User: The target is a DUF2237 domain-containing protein.

Target sequence: MTTATIQRNVLGEPLEPCSESPLTGFTRSGSCETGPQDLGSHTVCARVTREFLEFSQRQGNDLITPQPAYGFPGLKPGDQWCLCAARWQEAFEAGVAPRVVMRATHARALDIVRLSDLKAHAADLS

Starting minibinder: LEEYLERVEELLVDEENEVSDEEFERFLEEFVERFRRVVDYLPERELEEFLRKLEQFAIQFQPQSPRQRRRFRAAQRVEAILHRLLRARRRRQ

In silico complex, binder last:
Amino acid sequence: MTTATIQRNVLGEPLEPCSESPLTGFTRSGSCETGPQDLGSHTVCARVTREFLEFSQRQGNDLITPQPAYGFPGLKPGDQWCLCAARWQEAFEAGVAPRVVMRATHARALDIVRLSDLKAHAADLS
Amino acid sequence: LEEYLERVEELLVDEENEVSDEEFERFLEEFVERFRRVVDYLPERELEEFLRKLEQFAIQFQPQSPRQRRRFRAAQRVEAILHRLLRARRRRQ
Repeated sequence: MTTATIQRNVLGEPLEPCSESPLTGFTRSGSCETGPQDLGSHTVCARVTREFLEFSQRQGNDLITPQPAYGFPGLKPGDQWCLCAARWQEAFEAGVAPRVVMRATHARALDIVRLSDLKAHAADLS
Repeated sequence: LEEYLERVEELLVDEENEVSDEEFERFLEEFVERFRRVVDYLPERELEEFLRKLEQFAIQFQPQSPRQRRRFRAAQRVEAILHRLLRARRRRQ
């Protein structure tokens, strides 16, 4: 995402930051911003768990292993990360989906995942 | 295709290389054109594995400098193009 256009979360509000430490987002802005080049739809701000991280590694999405040359520290349980919506859906179908921060989850996530499923895993709704 | 992935990683990671941004962009364009020429002939599994590795690199890479950010964005554009080319092959088959 290279534009200054205000992007919206799944609640219809301005998109809030997901994480700056670790620095996340398709554009590495700290927010789950997206655009036409983001074919993976890195739109779901998830608070990752050990179970999710291990599951995702088995599925070919290794978020655990540090890559010092890339500046990637490896994610730990409790970190927030802009996941590909399909990867979140995959974990949901396997019963290991992490909690999501709805205010930091981009509205385009709904192209792939259901709002009701996200709400059931919301970390920031009461 | 593996050689191209290694070169992209090298040019993004190594800040000391003397390759200009213009030379880097030309390299990426040549890579896309090579991929176009082989996408219909290489096994789909081989193309998928290559793209999986590129995606993993893109997910993990943390640009630290203006040059790395510019090159990272260019590589992301190329990744999107390569996925579209593989998707188009699948529709033809």

All structures and outcomes here come from computed predictions, not measurements.

What's the likely effect of E9V with I59E? The binder's E9, in helix 1, grazes target Y70, and I59, in helix 3, hydrogen-bonds through its backbone to target R28.

Model: Likely a gain in binding, so this becomes the working design. V9 stays marginal, while E59 keeps the backbone bond and adds hydrogen bonds to target H42 and W81. A carboxylate plausibly suits these ring NH donors, though neither substitution is tested alone.

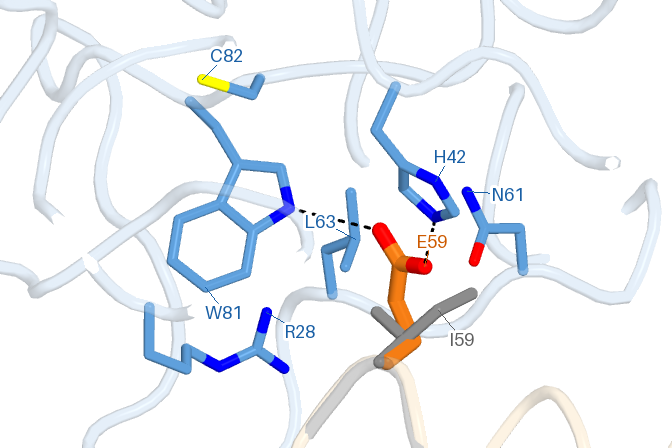
I59E near target R28, H42 and W81, with the old side chain gray, the new one orange and target residues blue. Only one of the repeated predictions is pictured each time, with dashes for its possible hydrogen bonds; some don't hold up in repeat predictions, and the text doesn't count them.

User: True or false: Q56D with R73N strengthens predicted binding. Q56, in helix 3, touches target N61 and bonds to the D62 backbone; R73, in helix 4, rests on target T27.

Model: False; predicted binding gets weaker. D56 gains a salt bridge to target R87 and N73 meets target Q37, but bonds to target D62 and H42 disappear. Those losses may outweigh the new charge pair.

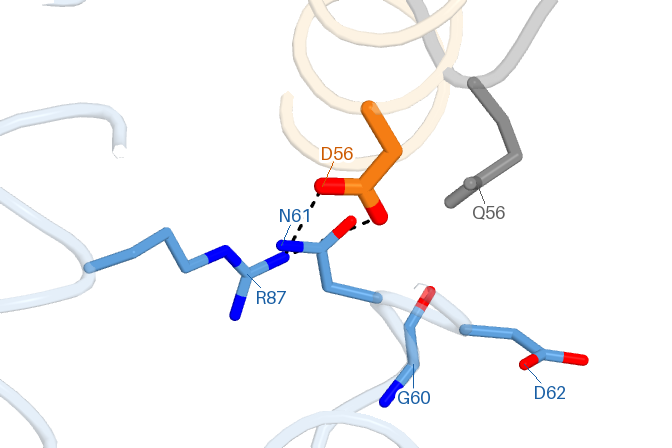
Q56D near target N61, D62 and R87.

User: Is the binder expected to bind better with Q62F and R73V? Q62, in the loop after helix 3, bonds to the backbones of target L23 and Y70; R73 touches target T27.

Model: No, predicted binding is far worse. The binder cannot be placed reliably, so its new contacts are unknown. Losing glutamine's polar tip may matter, but either substitution could be responsible.

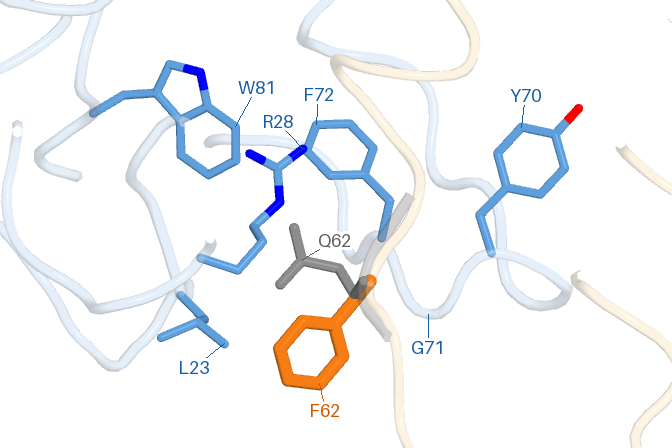
Q62F laid onto the working design's pose, near target L23, Y70 and F72.

User: If A58E, Q60V and A80Y were made, would predicted binding suffer? In helix 3, A58's backbone bonds to target R28, and Q60 contacts target D62 and F72. In helix 4, A80 touches target L39.

Model: No, it would actually improve in the prediction, and all three enter the working design. E58 keeps the backbone bond, V60 gives up a hydrogen bond and lies against target Y70 and F72, and Y80 covers target Q37 and L39. Better nonpolar packing is plausible, though the credit cannot be divided.

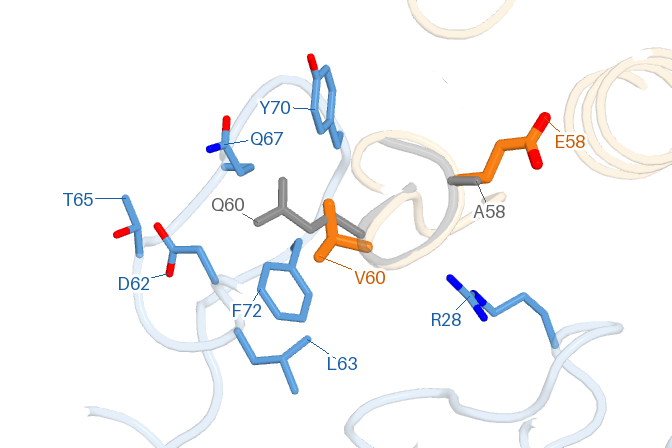
Q60V and A58E near target R28, D62, Y70 and F72.

User: Characterise the predicted outcome of Q76Y with R77S, in helix 4. Q76 lies against target F26 and bonds to its backbone; R77 skims target Q37.

Model: Severely impaired binding is predicted. Y76 still touches target F26 but loses the hydrogen bond, while S77 gains one to target Q37. Binder R69 also loses its bond to target R28. The lost backbone bonds may be the costlier part.

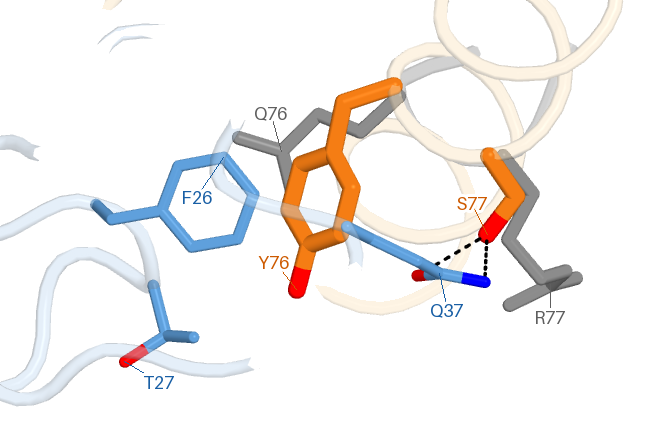
Q76Y and R77S near target F26, T27 and Q37.

User: What's the likely effect of E59D with F61Y? E59 bonds to target R28 and H42. Loop residue F61 leans on target Y70, and its backbone bonds to target R28.

Model: Likely a loss in binding. Those contacts all persist, so they don't explain it. The shorter acid or the added hydroxyl may fit less well.

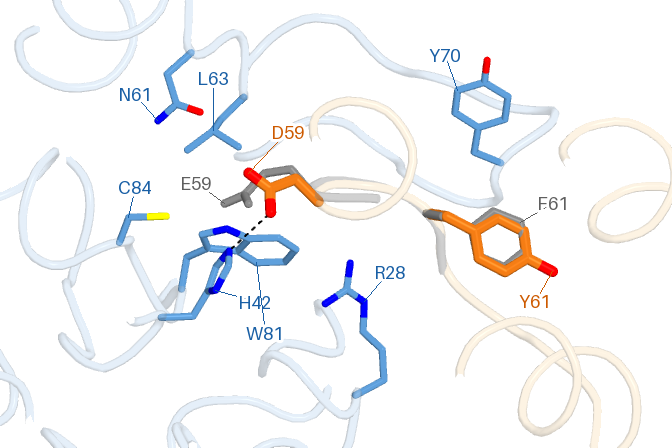
E59D and F61Y near target R28, H42 and Y70.

User: True or false: F61E with R77L strengthens predicted binding. F61 sits against target Y70, and R77 brushes target Q37.

Model: False; predicted binding gets much weaker. L77 remains peripheral, but both E61 and binder V13 lose contact with target Y70. Putting a charge there probably disrupts the nonpolar cluster around that ring.

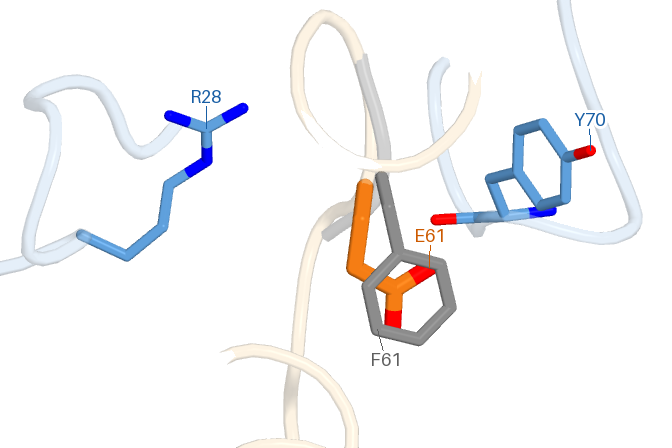
F61E near target R28 and Y70.

User: Is binding expected to be better with E58Y? E58 bonds to target R28 through its backbone.

Model: No, it is predicted to be about the same, so E58 stays. Y58 makes the same bond, which needs no particular side chain.

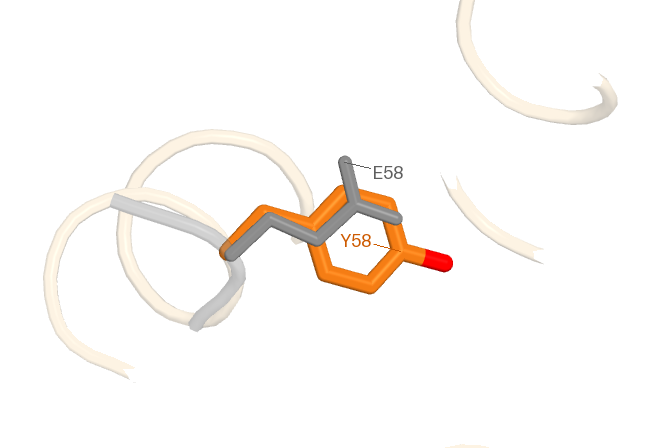
E58Y, with no target residue close enough to draw.

User: If Y80R were made, would predicted binding suffer? Y80 lies across target Q37 and L39.

Model: Yes, predicted binding would suffer badly. R80 touches both and also reaches target P36, but a flexible, charged side chain is probably a poor replacement for a ring beside leucine.

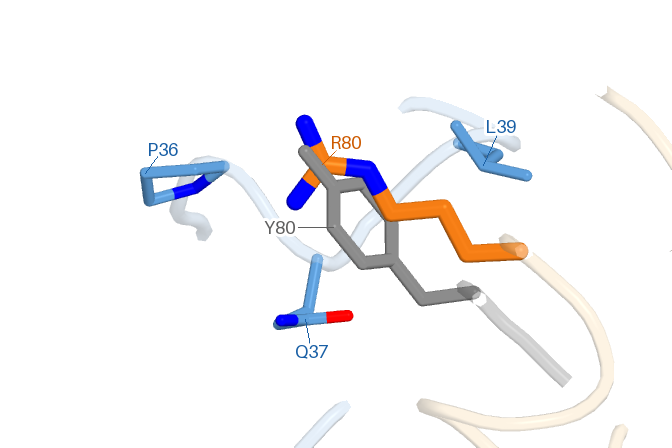
Y80R near target P36, Q37 and L39.

User: Characterise the predicted outcome of Q56N. Q56 bonds to the backbone of target D62.

Model: Impaired binding is expected. N56 loses that bond and only grazes target G60. One carbon shorter, its amide apparently falls short.

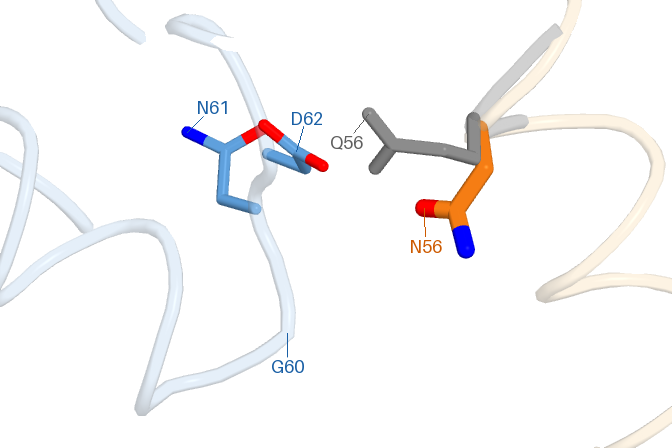
Q56N near target G60, N61 and D62.

User: What's the likely effect of E59Q with F61V? Both backbones bond to target R28; E59 also bonds to target H42, and F61 touches target Y70.

Model: Likely a large loss in binding. These contacts survive, and Q59 even adds target N61 and L63. Removing the charge, the aromatic ring or both may cost more than the additions return.

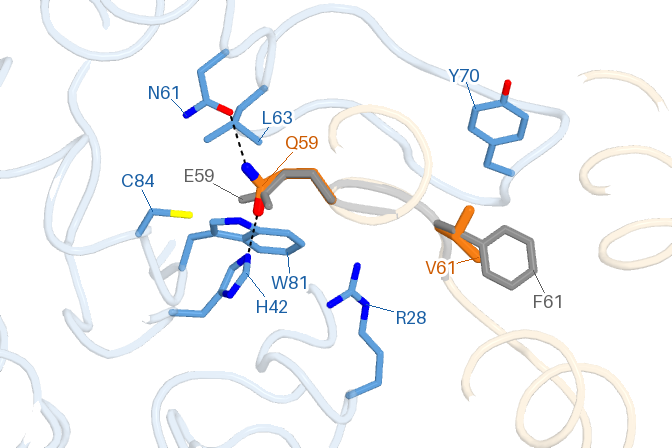
E59Q and F61V near target R28, H42, N61 and Y70.

User: True or false: E58L strengthens predicted binding. E58's only target contact is its backbone bond to R28.

Model: True, predicted binding improves, and L58 joins the working design. The contacts are unchanged and offer no explanation. Leucine might stabilise helix 3 better than glutamate or tyrosine does.

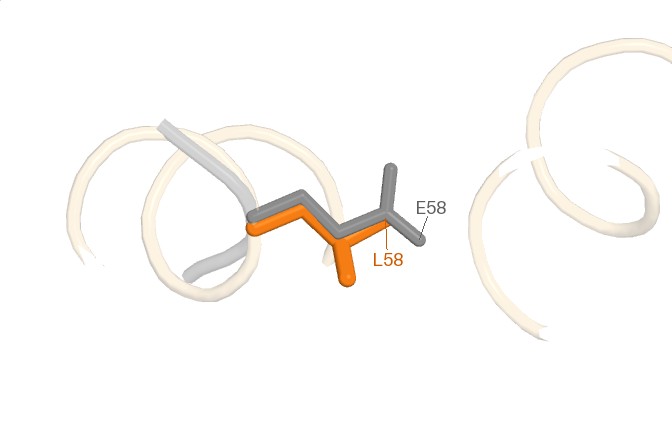
E58L, with no target residue near enough to show.

User: Is binding expected to be better with F61V alone? F61 contacts target R28 and Y70.

Model: No, it is predicted to be worse. V61 keeps both contacts, but binder V13 loses target A69. Valine probably fills less of the space beside target Y70. The larger loss alongside E59Q suggests that E59's charge matters too, although the working design has since changed.

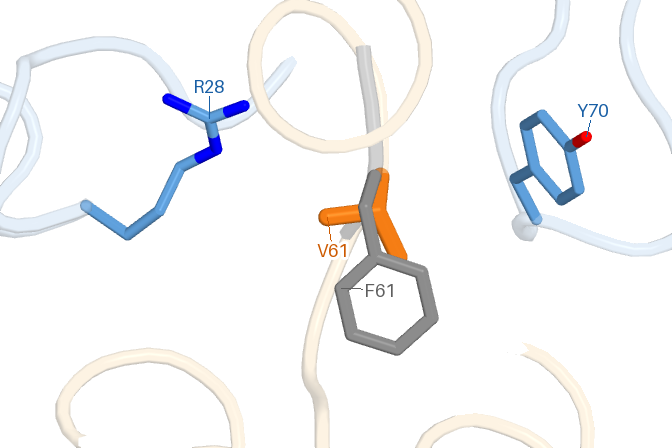
F61V near target R28 and Y70.

User: If V13N and Q62Y were made, would predicted binding suffer? V13, in helix 1, touches target A69 and Y70. Q62 bonds to target L23 and Y70 and lies along G71 and F72.

Model: Yes, predicted binding would suffer greatly. N13 loses target A69, while Y62 keeps its contacts and adds target R28, P73 and W81. A polar residue at 13 may weaken the nonpolar patch, or the ring at 62 may crowd its site.

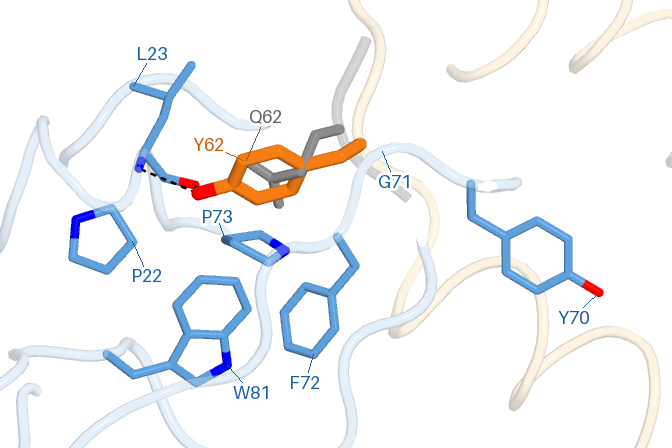
Q62Y near target L23, Y70, P73 and W81.

User: Characterise the predicted outcome of F57V. F57, in helix 3, rests against target Y70.

Model: Essentially unchanged binding is predicted, so F57 stays. V57 still reaches target Y70, suggesting that this contact needs no ring.

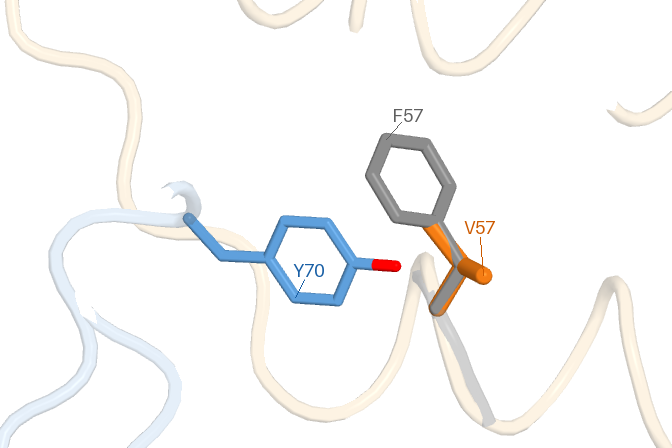
F57V beside target Y70.

User: What's the likely effect of L58F with R69L? L58's backbone bonds to target R28; R69, in helix 4, bonds to the backbones of target T27 and R28.

Model: Likely a loss in binding. F58 keeps its bond, but L69 has no side-chain donor and loses both of arginine's. That is the likelier cause, though F58 may contribute.

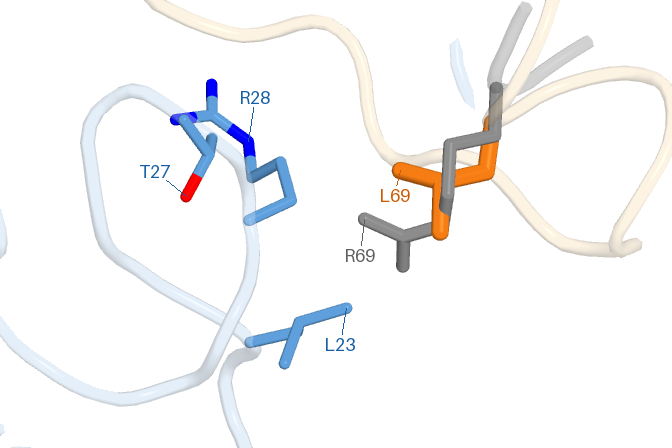
R69L near target L23, T27 and R28.

User: True or false: P63Q strengthens predicted binding. P63, in the binder's loop, sits against target R28.

Model: False; predicted binding gets weaker. Q63 still touches target R28, but binder R69 loses its bond to target T27. Proline's rigidity may help hold this region in shape.

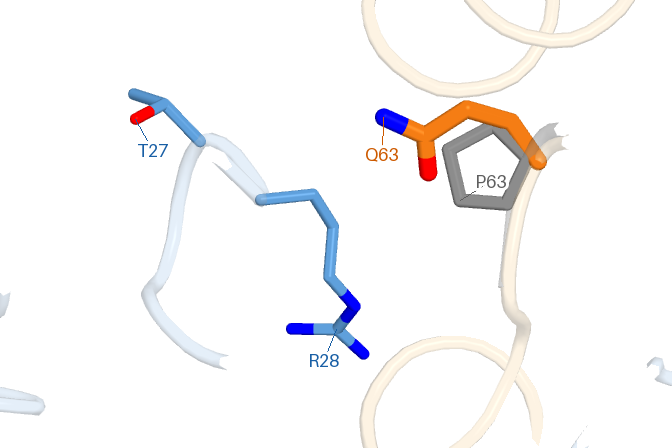
P63Q near target T27 and R28.

User: Is binding expected to be better with F57M? F57 touches target Y70.

Model: No, the prediction is about the same, and F57 remains. Methionine keeps the contact, as valine does, so several nonpolar shapes seem acceptable.

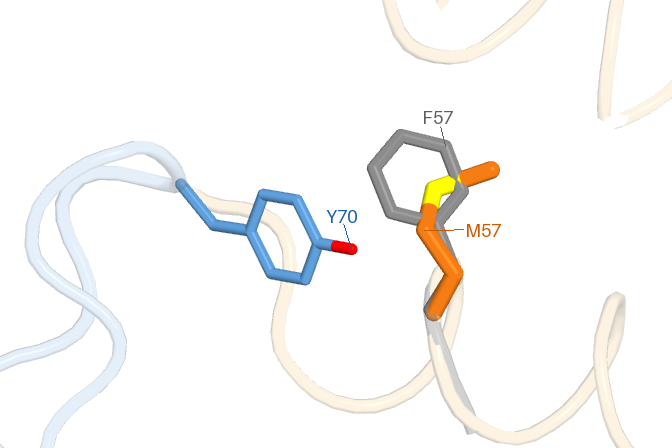
F57M beside target Y70.

User: Which design ranks best overall, and what does this target want from a binder?

Model: The best carries E9V, A58L, I59E, Q60V and A80Y relative to the start. It is predicted to bind far better, with a confidently modelled interface.

Its sequence: LEEYLERVVELLVDEENEVSDEEFERFLEEFVERFRRVVDYLPERELEEFLRKLEQFLEVFQPQSPRQRRRFRAAQRVEYILHRLLRARRRRQ

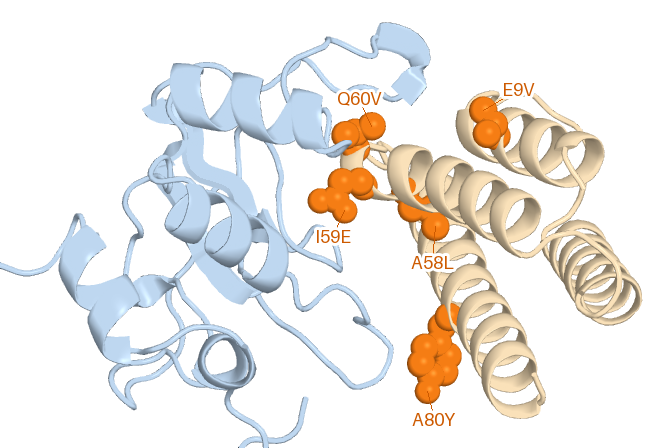
The final complex, with the target pale blue, the binder pale orange and side chains that differ from the start as orange spheres.

The predictions favor a binder that holds target R28 through the backbones of positions 58, 59 and 61, supported by proline at 63. Leucine does best at 58 despite adding no contact. Around target Y70 and F72, they favor nonpolar side chains: phenylalanine at 61, probably valine at 13 and 60, and any of phenylalanine, valine or methionine at 57. Beside target Q37 and L39, they prefer tyrosine at 80.

The favored polar contacts are binder E59 to target H42, and binder Q56, Q62, R69 and Q76 to the target's backbone, although only Q56 is tested alone. The predictions argue against shortening 56, shrinking or charging 61, putting glutamine at 63 or arginine at 80 and, less certainly, placing aromatic rings at 62 or 76. Extra contacts alone do not ensure better predicted binding.